An arginine on one of the target's helices offers a positive charge at a site otherwise made mostly of hydrophobic and uncharged polar residues. The target is the bacillithiol system redox-active protein YtxJ from Bacteroidota, and its partner is a 93-residue minibinder. All structures and outcomes here are computed predictions rather than experimental findings.

Target sequence: MNWINLTEDQQLEAIREESNNRPVVIFKHSTRCSISTMAKSRLERSNQPEHIDFYYLDLIKYRPLSNKIAEDFQVHHESPQVLLIKNGECIYEESHNGITMDEIAQMAAN

Starting binder: NEEEIRELEDLIDESIALISYLEMLEKQGKEHFRFEFYKNFAARAFRFFEGEEARAYIAELEKYRNNEKLLIELLKRVTERLREILRELRARQ

Each step swaps binder residues in the best design so far and is judged against that design.

## Step 1: Glu9Ile/Tyr21Ile

In the binder's first helix, Glu9 forms a salt bridge with target Arg63, and Tyr21 rests against target Ile35 and Met38. Is binding impaired by Glu9Ile/Tyr21Ile?

Yes, it is predicted to be severely impaired. The binder can no longer be placed with confidence, so there are no contacts to explain the loss, and neither swap can be blamed alone.

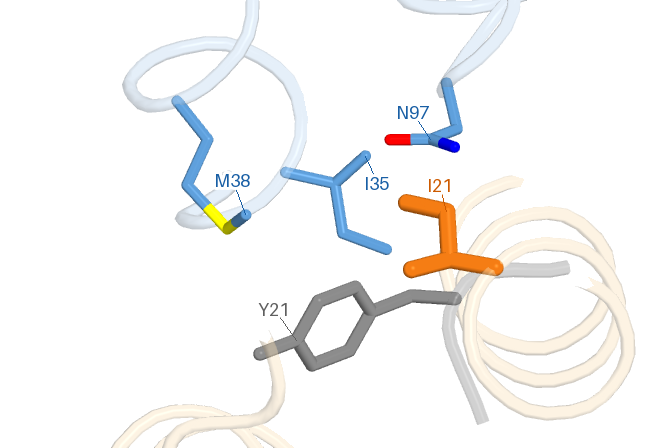
Tyr21Ile near target Ile35, Met38 and Asn97, with the old side chain gray, the new one orange and target residues blue. Dashes in these pictures mark polar contacts in a single prediction; some don't hold up in repeat predictions, and the text doesn't count them.

## Step 2: Tyr21His/Glu23Lys

Binder Tyr21 meets target Ile35 and Met38, while binder Glu23 has no lasting contact. What does Tyr21His/Glu23Lys do to recognition?

Predicted recognition improves, and both swaps are kept. His21 retains those neighbours and hydrogen-bonds to target Asn97, which loses its bonds to binder Ser20. Binder Asp10 gains a hydrogen bond to target Ser30, and binder Ala17 meets target His96. A ring that both packs and bonds may help, but the swaps are not tested separately.

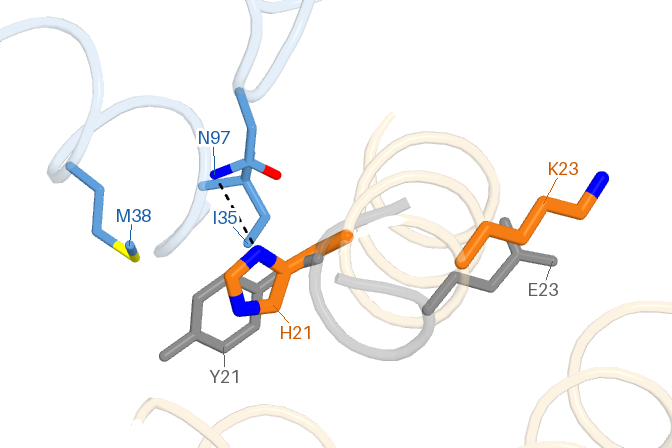
Tyr21His/Glu23Lys with target Ile35, Met38 and Asn97.

## Step 3: Glu9Pro/Asp13His

Binder Glu9 and Asp13 both form salt bridges with target Arg63. Asp13 also hydrogen-bonds to target His77 and touches Ser79. How is binding affected by Glu9Pro/Asp13His?

Very negatively, in the prediction. Pro9 makes no stable contact, while His13 touches target His77 and hydrogen-bonds to Glu78. Losing both salt bridges probably hurts, and proline may also distort the helix.

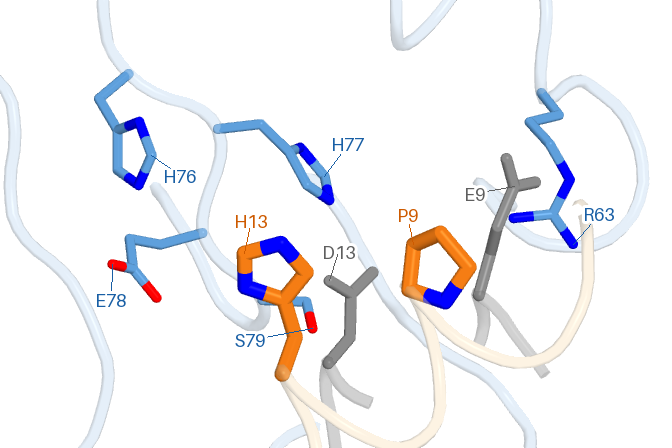
Glu9Pro/Asp13His with target Arg63, His77, Glu78 and Ser79.

## Step 4: Ile16Ser

Does Ile16Ser, at a residue that only grazes target His96, impair binding?

No, predicted binding is about the same, and the swap is not kept. Serine grazes His96 too, suggesting a peripheral position. Binder Asp10 loses its bond to target Ser30 at little apparent cost.

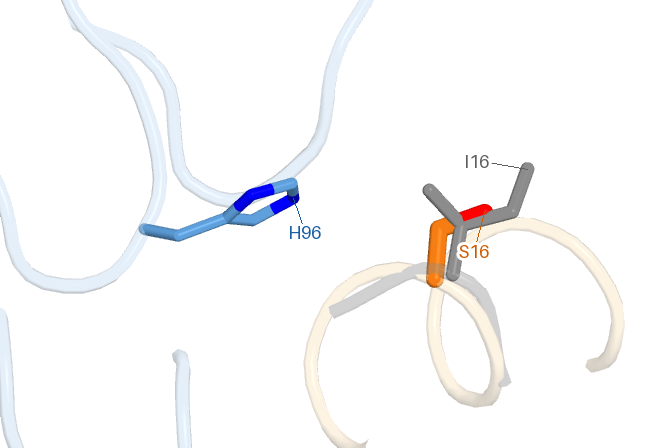
Ile16Ser beside target His96.

## Step 5: Phe37Ile

Phe37, in the binder's second helix, lies against target Ser34, Ile35 and Met38. How well is the target recognised after Phe37Ile?

Modelled recognition looks essentially the same, and Phe37 stays. Isoleucine reaches only Ser34, and binder His21 loses touch with target Met38, so these contacts seem to leave some room for change.

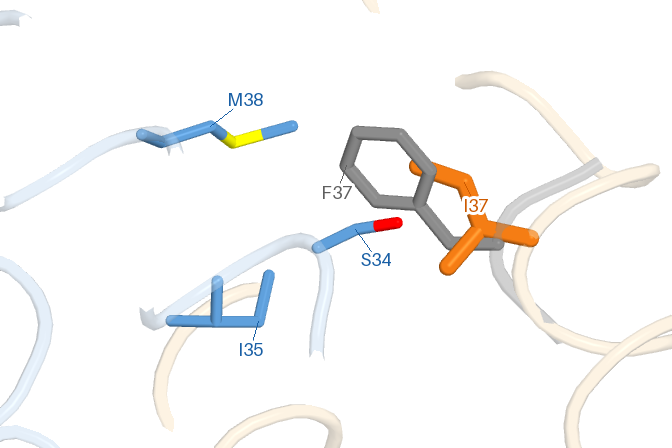
Phe37Ile with target Ser34, Ile35 and Met38.

## Step 6: Ala17Glu

Binder Ala17 tucks against target Ile35 and His96. How does Ala17Glu affect binding?

Predicted binding falls sharply. Glutamate adds contacts with target Cys33, Ser36 and Pro80, including a hydrogen bond to the Ser36 backbone, but binder His21 loses its contact with target Met38 and its bond to Asn97. A long, charged side chain probably fits poorly in this tight, partly hydrophobic space.

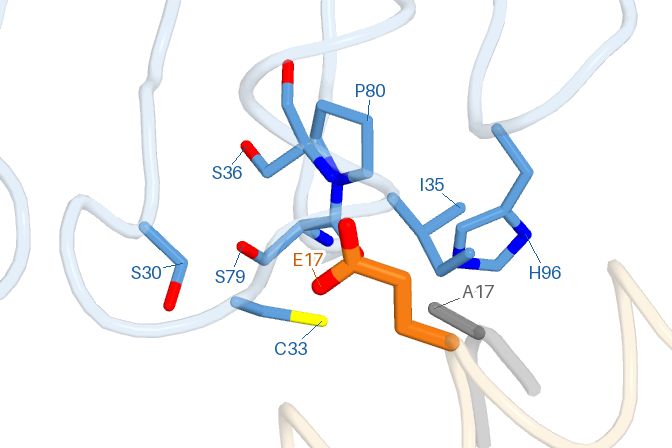
Ala17Glu among target Cys33, Ile35, Ser36, Pro80 and His96.

## Step 7: Met24Phe

Binder Met24 leans on target Asn97. Is binding impaired by Met24Phe?

Not at all; it is predicted to be enhanced, and the swap is kept. Phenylalanine touches the same residue, so the contacts alone do not explain the gain. Its flat, rigid ring may sit against the amide better than flexible methionine does.

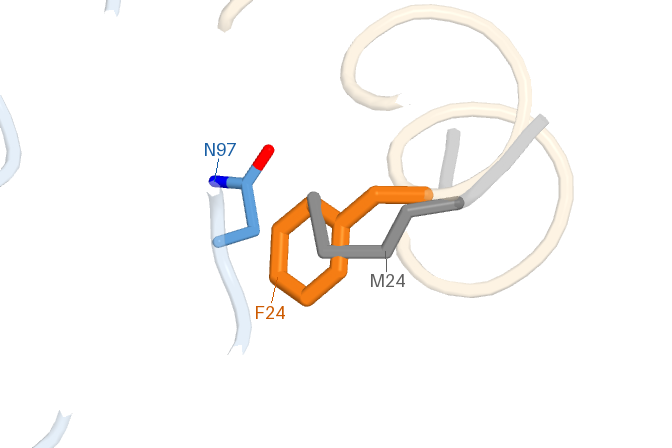
Met24Phe beside target Asn97.

## Step 8: Glu9Phe/Glu14Asp

Binder Glu9 now touches target Arg63 without a salt bridge, and binder Glu14 touches target Cys33. What is the effect of Glu9Phe/Glu14Asp on recognition?

Predicted recognition suffers greatly. Both positions keep their partners, and binder Arg44 gains contact with target Arg32, leaving the loss unexplained. Aspartate's shorter reach and weaker preference for helices could contribute.

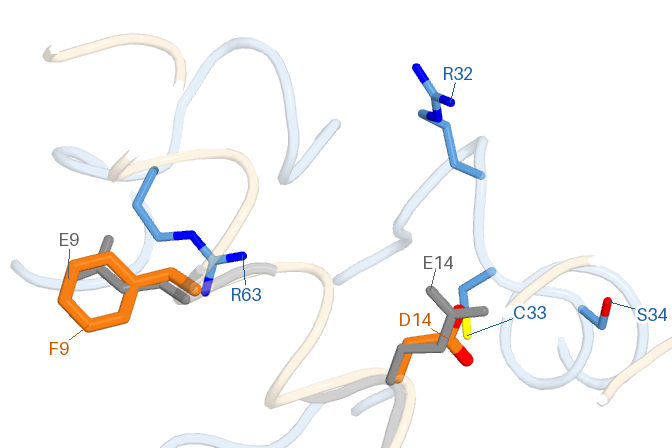
Glu9Phe/Glu14Asp with target Arg32, Cys33 and Arg63.

## Step 9: Asp13His/Ser20Tyr

Binder Asp13 engages target Arg63, His77 and Ser79, while binder Ser20 now hydrogen-bonds to target His96. How is binding affected by Asp13His/Ser20Tyr?

The computed effect is strongly negative. His13 merely touches His77 and Tyr20 merely touches His96, so the salt bridge and both hydrogen bonds are gone. Those losses are the likely cause, though each swap's share is unknown.

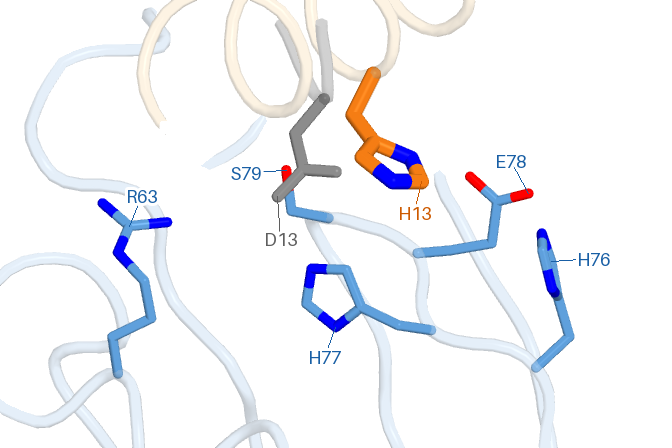
Asp13His with target Arg63, His77 and Ser79.

## Step 10: Ala17Leu

Is binding weakened by Ala17Leu, where the binder's methyl group meets target Ile35 and His96?

Yes, it is predicted to weaken. Leucine also reaches target Cys33 and Pro80, but binder Leu18 and His21 lose contact with target Ile35 and Met38, respectively. Since both leucine and glutamate do worse than alanine, bulk seems to be the problem, with charge perhaps adding to it.

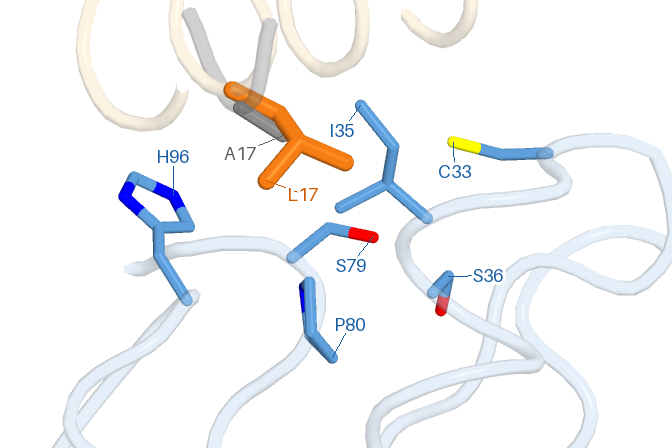
Ala17Leu among target Cys33, Ile35, Pro80 and His96.

## Step 11: Glu9Tyr

Binder Glu9 lies alongside target Arg63. What does Glu9Tyr do to recognition?

Predicted recognition hardly changes, and Glu9 stays. Tyrosine keeps the contact, so a negative charge seems unnecessary here. Tolerance of this ring hints that Glu14Asp is the costlier swap in step 8, without proving it.

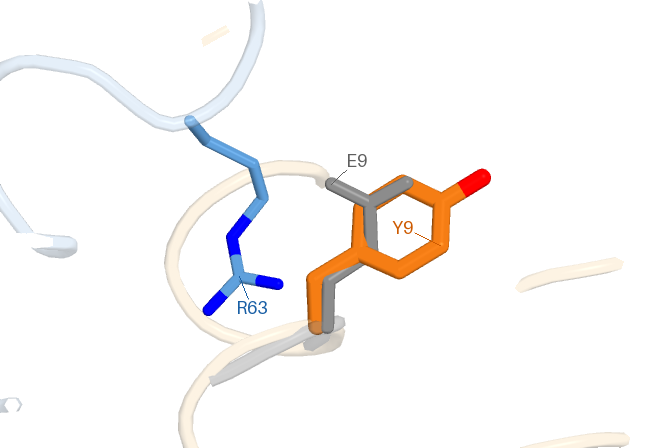
Glu9Tyr beside target Arg63.

## Step 12: Arg6Phe

Binder Arg6 touches target Arg63 in the starting design but by now has no persistent contact. How is binding affected by Arg6Phe?

Positively, according to the prediction, and the swap is kept. Phenylalanine settles against target Arg63 and Pro64, and binder Arg44 gains a hydrogen bond to the backbone of target Arg32. The swap plausibly adds packing while removing repulsion between two arginines.

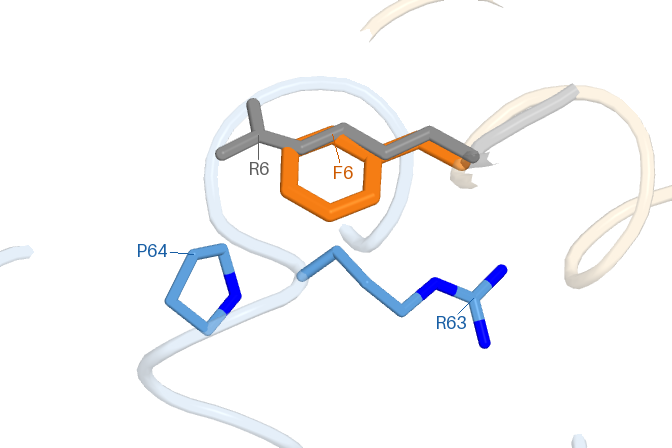
Arg6Phe with target Arg63 and Pro64.

## Step 13: Asp10Gln

Binder Asp10 has a salt bridge to target Arg63, a hydrogen bond to Ser30 and a contact with Ile60. Is binding impaired by Asp10Gln?

Yes, modelled binding is impaired. Glutamine keeps only the Ile60 contact. The salt bridge is probably the greater loss, since the Ser30 bond disappears with little effect in steps 4 and 5.

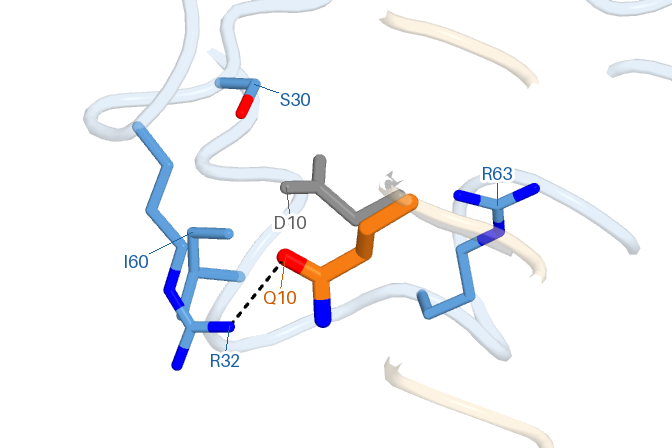
Asp10Gln with target Ser30, Ile60 and Arg63.

## Step 14: Leu18Tyr

Binder Leu18 sits against target Ile35. How does Leu18Tyr change recognition?

Recognition is predicted to suffer. Tyrosine keeps that contact and hydrogen-bonds to target Ser34, but binder Phe37 parts from target Ile35 and Met38, and binder Ala17 from target His96. The larger ring seems to disturb the surrounding fit.

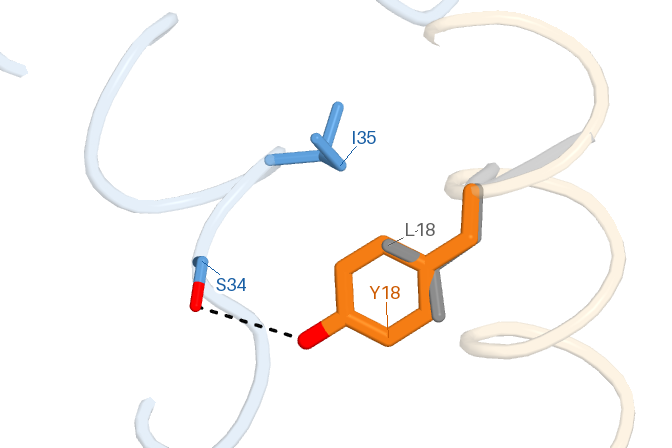
Leu18Tyr with target Ser34 and Ile35.

## Step 15: Asp13Gln

How is binding affected by Asp13Gln, which replaces the acid linking target Arg63, His77 and Ser79?

Predicted binding drops steeply. Glutamine touches target His77 and Glu78 and bonds to the Ser79 backbone, but lacks the Arg63 salt bridge and His77 hydrogen bond. This single swap suggests that the short, charged side chain matters, consistent with steps 3 and 9.

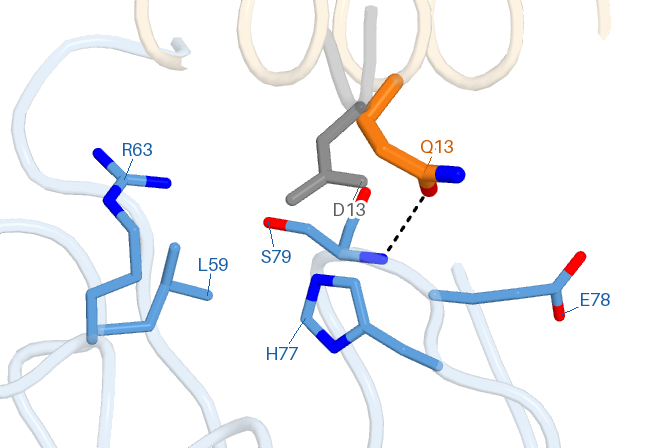
Asp13Gln with target Arg63, His77, Glu78 and Ser79.

## Step 16: Leu18Thr/Arg44Trp

Binder Leu18 contacts target Ile35, and binder Arg44, in the second helix, hydrogen-bonds to the backbone of target Arg32. Does Leu18Thr/Arg44Trp impair binding?

Yes, the predicted loss is large. Threonine only brushes Ile35, which also loses binder Phe37, and tryptophan rests on Arg32 without the bond. Thinner packing, the missing bond or both could be responsible.

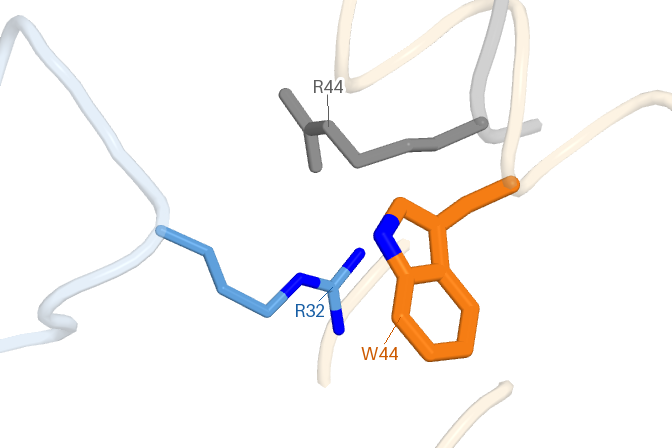
Arg44Trp beside target Arg32.

## What this target wants

The best design overall comes from step 12 and carries Arg6Phe/Tyr21His/Glu23Lys/Met24Phe. It is predicted to bind far better than the start, with a confidently modelled interface.

Final binder: NEEEIFELEDLIDESIALISHLKFLEKQGKEHFRFEFYKNFAARAFRFFEGEEARAYIAELEKYRNNEKLLIELLKRVTERLREILRELRARQ

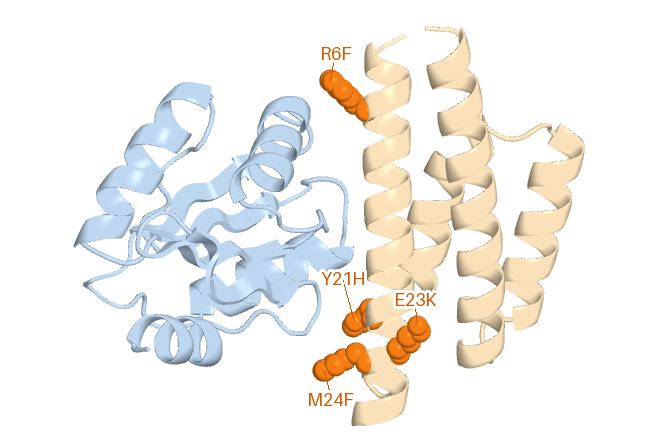
The final complex, with the target pale blue, the binder pale orange and side chains that differ from the start as orange spheres.

The predictions favor an interface carried mainly by the binder's first helix. Around target Arg63, they favor aspartates at binder positions 10 and especially 13, with phenylalanine at 6. Against target Ile35, they favor a small alanine at binder position 17 and leucine at 18. Near target Asn97, they favor phenylalanine at binder position 24 and possibly histidine at 21, which is tested only alongside Lys23. Binder Glu14, Ser20 and Arg44 are sensible to retain, though the evidence comes from paired swaps, while positions 9, 16 and 37 tolerate some change.

The predictions argue against removing the acids at binder positions 10 and 13, adding bulk at 17 or 18 and, less certainly, putting proline in the first helix. They favor new contacts that leave the existing salt bridges and snug packing intact.